# Designing a minibinder against a Rothia YugN-like protein

The target is a YugN-like family protein from an unclassified Rothia, possibly a single domain of it.

Target sequence: MAQDTGIKEVSYALAREFGWELEYNGGLELDGEFLDDADLSRTFRVGGRAHRYVLNLSFDDTTAYGYTLLEEPESPNPVPAAFGGELFVPASGTTITEKYYFTSPEDMVAEARTALTALLKKVS

Starting binder sequence: RVRDEKGRKVLRLEYPADPNVYPRPLQQVRAGDIELAVRRVGDDAVSFIVAFSEDASDAEIEEVARQIESYHDQMMAAAAQ

All structures and binding outcomes described here come from computation, and none has been measured.

## 1. L36D/E60H

Predicted affinity falls with L36D/E60H, so the starting design remains the parent sequence. Binder L36, on strand 4, sits at the edge of target L28, L30 and L87, while helix residue E60 has no stable partner. The variant cannot be placed reliably. A charge beside those leucines is a plausible cost, though the two substitutions are not separated.

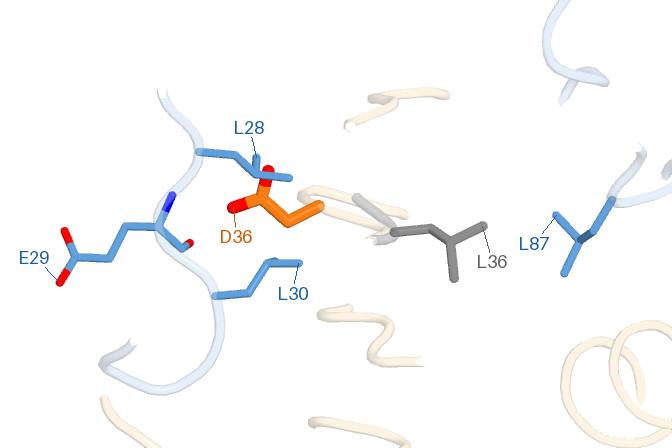
L36D near target L28, L30 and L87, with the variant laid onto the earlier pose, the old side chain gray, the new one orange and target residues blue. Only one of the repeated predictions is pictured each time, with dashes for its possible hydrogen bonds; the text counts only contacts that most of the models share.

## 2. E35D

E35D leaves predicted affinity essentially unchanged and is not kept. On binder strand 4, glutamate lies against target L28, and aspartate touches both L28 and L30. Either way an acid faces hydrocarbon, which may be why shortening it matters little.

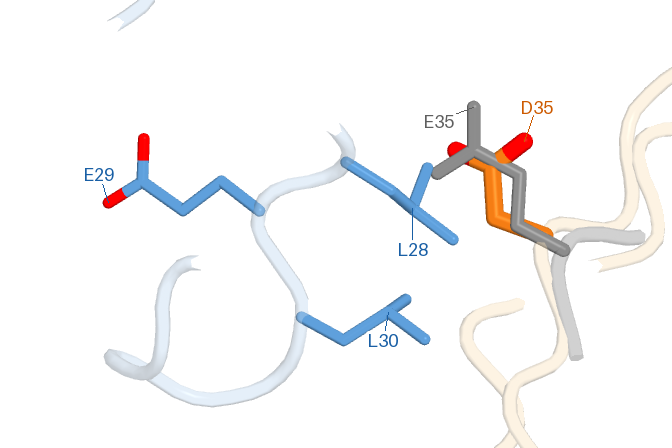
E35D beside target L28, E29 and L30.

## 3. V64I

With V64I, predicted affinity holds steady, and the parent sequence stays. Valine and isoleucine both rest against target F83 from the binder's helix, and the extra carbon finds no new partner.

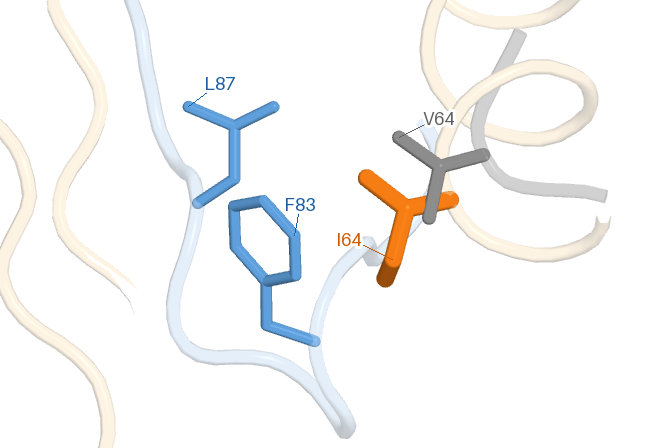
V64I with target F83 and L87.

## 4. A31Q

A31Q makes no appreciable difference to predicted affinity and is dropped. The alanine on binder strand 3 only grazes target F83. Glutamine also reaches target E86, but both contacts stay marginal.

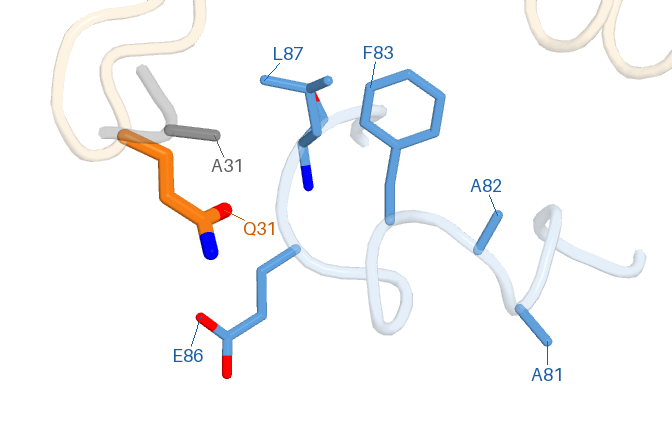
A31Q near target A82, F83 and E86.

## 5. R12M/Q28E/M75W

R12M/Q28E/M75W lowers predicted affinity and is rejected. In the parent sequence, R12 forms salt bridges with target D31 and E33, Q28 hydrogen-bonds to target D37 and the G26 backbone, and M75 brushes target V89. The variant has no dependable pose. Removing a positive charge and adding an acid beside D37 could both hurt on this acidic surface, and the bulky tryptophan may contribute.

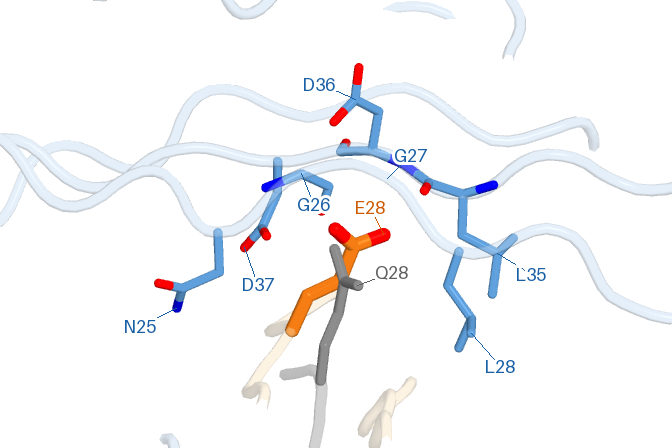
Q28E among target G26, L28, L35, D36 and D37.

## 6. R40D/I49V/A51F

Predicted affinity also falls for R40D/I49V/A51F, which is discarded. Binder R40 pairs with target E98 and hydrogen-bonds to Y100. On strand 5, I49 leans on target L30 and A51 just reaches it. With the new pose uncertain, charge reversal near E98 and a poorer fit around L30 are both possible causes.

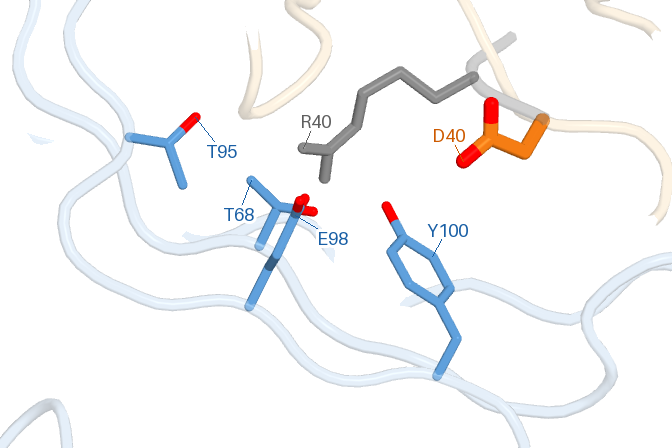
R40D near target T68, E98 and Y100.

## 7. R3M/A51M

R3M/A51M gives about the same predicted affinity and is not adopted. Binder M51 makes fuller contact with target L30 than alanine does, a sensible hydrophobic match. However, M3 gives up the arginine's faint contact with target D31, and binder R39 loses its salt bridge to target D60. Gains and losses may cancel.

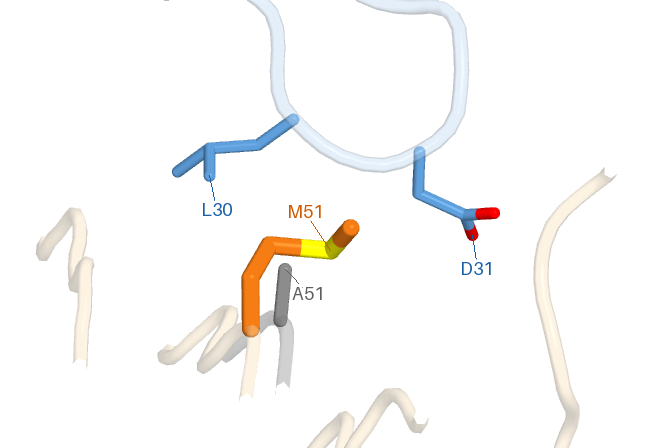
A51M beside target L30 and D31.

## 8. Q28R/Y71I

Predicted affinity stays level with Q28R/Y71I, so neither substitution is kept. On binder strand 3, R28 retains the hydrogen bond to the target G26 backbone, adds one to the L35 backbone, and forms salt bridges with D36 and D37. In the helix, I71 touches target P90 in place of the tyrosine's contacts with L87 and V89. That loss may offset the charge pairing, or the salt bridges may simply be worth little.

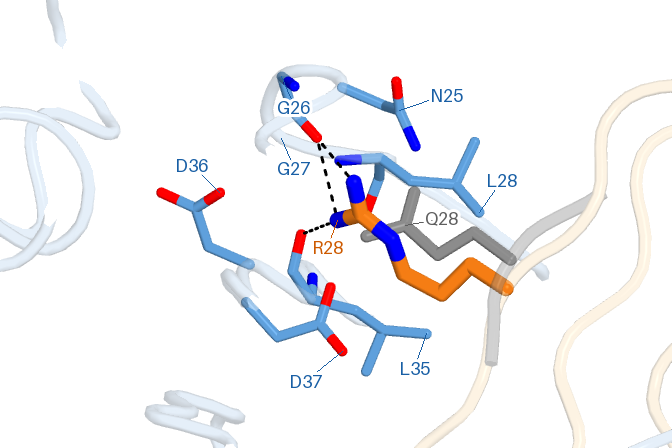
Q28R with target G26, L35, D36 and D37.

## 9. Q28N/E60Q

Q28N/E60Q neither raises nor lowers predicted affinity appreciably, and the parent sequence stands. Binder N28 hydrogen-bonds to target D37 and the backbones of G26 and L35, while position 60 still has no lasting contact. Binder Y71 loses its hold on target V89. As with arginine, a richer polar network at position 28 brings no net gain.

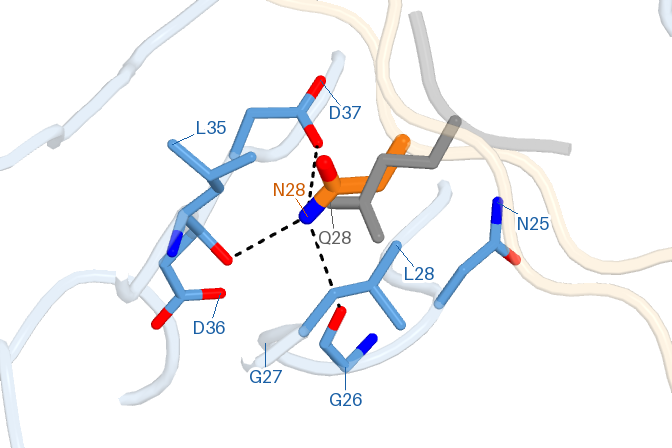
Q28N with target G26, L28, L35 and D37.

## 10. V21I/I34H/L36W

For V21I/I34H/L36W, predicted affinity falls, and the set is dropped. Binder V21 is a loop residue without a stable target contact, while I34 and L36 on strand 4 lightly touch target F83 and the nearby leucines, respectively. No reliable complex emerges. Histidine's polarity or tryptophan's bulk may disturb this hydrophobic patch, but neither is tested alone.

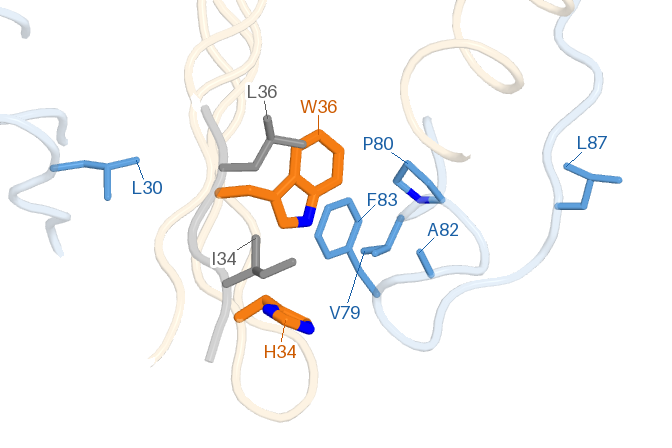
L36W and I34H near target L30, F83 and L87.

## 11. V21F/I34Q/F52L

V21F/I34Q/F52L brings a fall in predicted affinity and is rejected. Of the three original binder residues, only I34 consistently reaches the target, grazing F83. The variant's placement is uncertain, so contacts offer little explanation. A polar group near F83 or altered packing within the binder could be responsible.

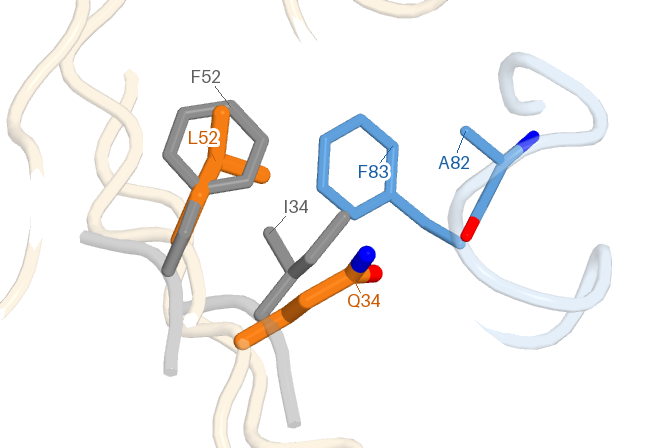
I34Q and F52L with target A82 and F83.

## 12. P23L/R24F/E35M

Predicted affinity rises with P23L/R24F/E35M, and this variant becomes the parent sequence. In the binder loop before strand 3, R24 forms salt bridges with target D39 and E72 but also sits near the like-charged R52. F24 instead lies across target V54, N56, T68, L70 and A91. Next door, L23 keeps the proline's contact with target S92 and trades G93 for L70.

On strand 4, M35 replaces the acid against target L28 and extends to N25 and G26. Covering nonpolar surface appears to outweigh the lost salt bridges, although the credit belongs to the three substitutions together.

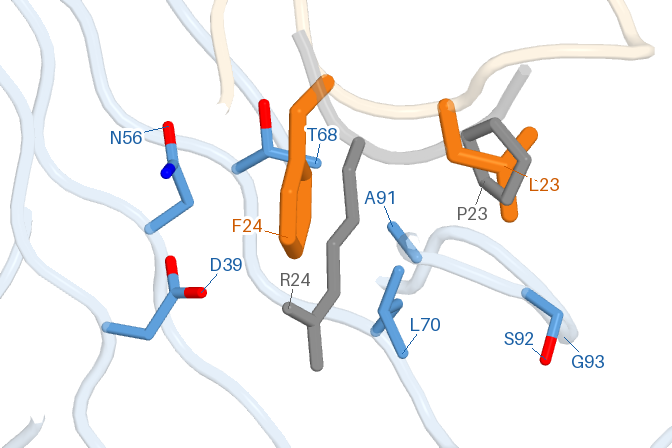
R24F and P23L with target D39, N56, T68, L70 and S92.

## 13. R30E

R30E causes a large fall in predicted affinity and is not kept. Binder R30, on strand 3, lies against target N25 and hydrogen-bonds to its backbone. Glutamate cannot donate that bond and brings negative charge to an already acidic target. Either effect could explain why the variant no longer settles into a reliable pose.

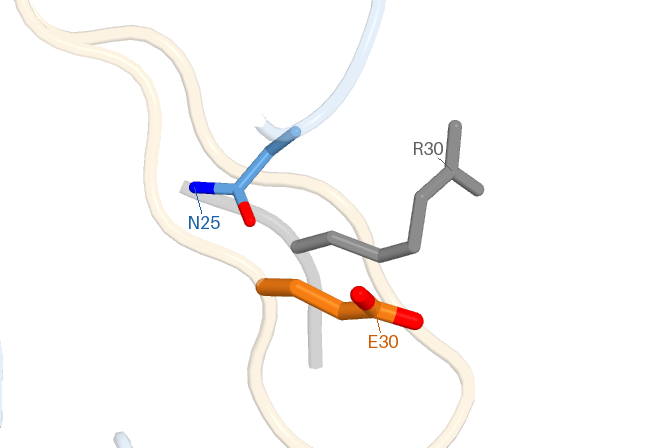
R30E beside target N25.

## 14. Q28I

With Q28I, predicted affinity rises sharply, and the substitution joins the parent sequence. The glutamine's side-chain hydrogen bonds to target G26 and D37 disappear, but the binder backbone here still bonds to N25 and D37. Isoleucine keeps the packing against target L35 and D37 and adds D36.

A β-branched residue favors strand geometry, so it may stabilize this backbone pairing while covering L35 without burying a polar group. That reading fits the lack of gain from the earlier arginine and asparagine variants, though those carry other substitutions and a different parent sequence.

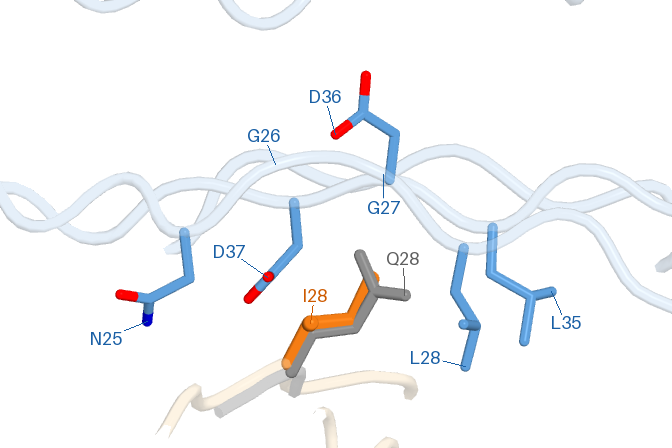
Q28I among target N25, L35, D36 and D37.

## 15. V21K

Predicted affinity falls steeply with V21K, which is discarded. In the binder loop, valine now skims target P90 and A91, whereas lysine skims only A91. Binder F24 loses target P90, and binder Q27 loses its hydrogen bond to the target F88 backbone. These modest shifts do not readily explain so large a loss, though the loop's shape may depend on valine.

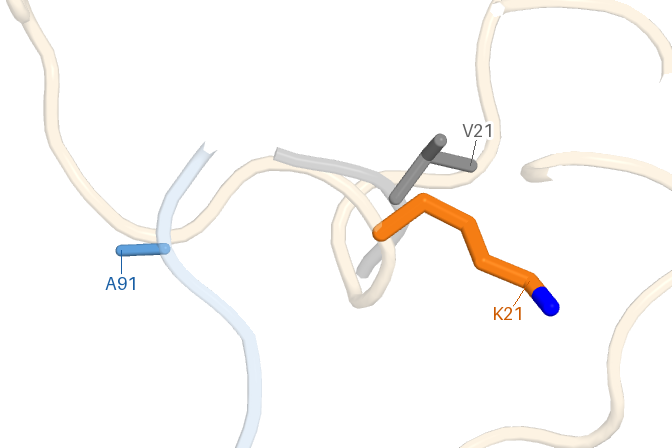
V21K near target A91.

## 16. L23F/Q27M

L23F/Q27M produces a large fall in predicted affinity, leaving the parent sequence as it is. Binder F23 keeps target S92 and G93 but touches A91 in place of L70. On strand 3, M27 still lies against target V89 but lacks the glutamine's hydrogen bonds to D39 and the F88 backbone. Either loss could matter, and the pair shows that more hydrophobic bulk does not always help.

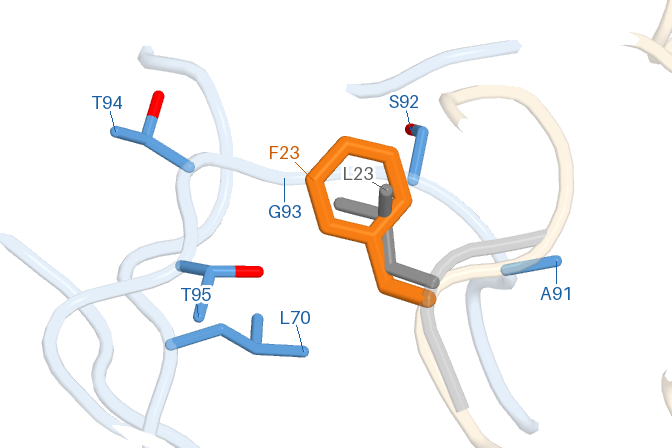
L23F with target L70, A91, S92 and G93.

## 17. L26H/I28N/R40M

Predicted affinity is far lower for L26H/I28N/R40M, and the variant is rejected. Binder L26 and I28 both cover target L35, D36 and D37 from strand 3, with backbone hydrogen bonds from L26 to N56 and from I28 to N25 and D37. Binder R40 by now only brushes target Y100. The new complex is poorly defined, but making both strand residues polar is the likeliest cause.

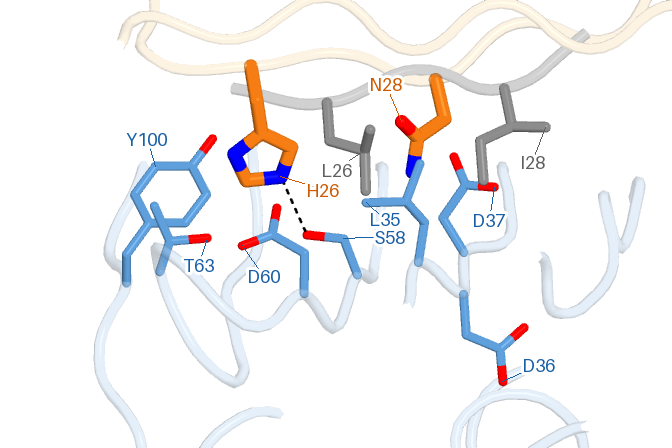
I28N and L26H near target L35, D36, D37 and S58.

## 18. V50L/A51L

V50L/A51L raises predicted affinity and is carried forward. On binder strand 5, V50 has no stable target contact and A51 only just reaches target L28. The longer L50 meets target F83, while L51 rests against L28 and L30. Binder I28 and V29 also gain contacts with target L28 and F83, respectively. The leucines appear to fill gaps in the hydrophobic interface, though their separate contributions are unknown.

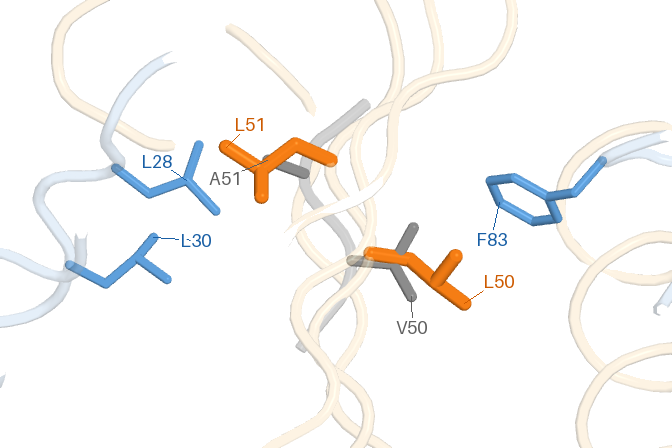
A51L and V50L with target L28, L30 and F83.

## 19. R3E/D55S

With R3E/D55S, predicted affinity falls, so the parent sequence is retained. Neither binder position, on strand 1 and in a loop respectively, holds a target contact before or after. Elsewhere, binder I68 and Y71 lose target P80 and V79. The cause is unclear, though an acid at position 3 may be unfavorable near the acidic target.

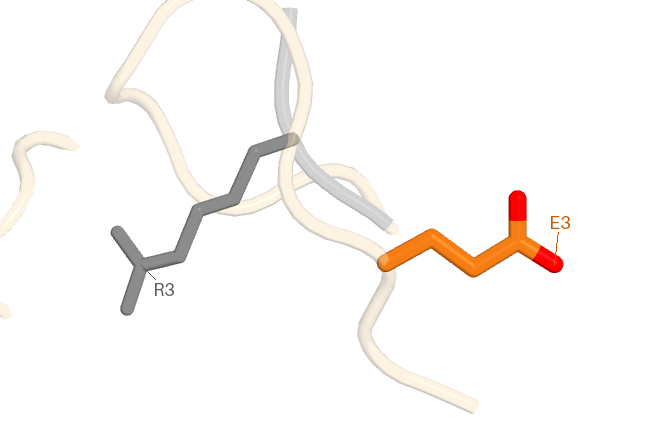
R3E, with the old binder laid onto the new pose and no target residue close enough to draw.

## The final design

The best design is the variant from step 18, carrying P23L/R24F/Q28I/E35M/V50L/A51L. Its predicted affinity is far above that of the starting design, and its interface is modelled with confidence.

Final binder sequence: RVRDEKGRKVLRLEYPADPNVYLFPLQIVRAGDIMLAVRRVGDDAVSFILLFSEDASDAEIEEVARQIESYHDQMMAAAAQ

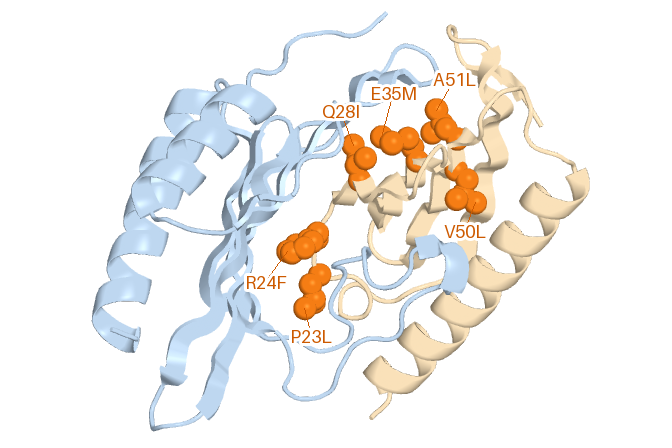
The final complex, with the target pale blue, the binder pale orange and side chains that differ from the start shown as orange spheres.

## What the target wants

Although the target is acidic, the predictions favor hydrophobic packing around a backbone-paired strand. Binder L26 and I28 cover target L35 to D37 while their backbones hydrogen-bond to the target. Isoleucine at 28 is the only gain traced to a single substitution.

The other favored residues arrive in groups. Binder L23 and an aromatic F24 cover the target sheet around L70. Medium-sized nonpolar side chains at binder 35, 49 and 51 suit target L28 and L30, and those at 29, 34, 36 and 50 surround target F83. From the helix, binder Y71 and M75 cover the target loops around P78 and V89.

The predictions also favor keeping binder V21, R30 and, less certainly, the hydrogen-bonding Q27. Binder R12 and R39 supply salt bridges to target D31, E33 and D60. The clearest things to avoid are glutamate at 30 and lysine at 21. Evidence from combined substitutions also argues against polar residues at 26, 34 and 36, large aromatics at 23, 36 and 51, and added acids at 3, 28 and 40.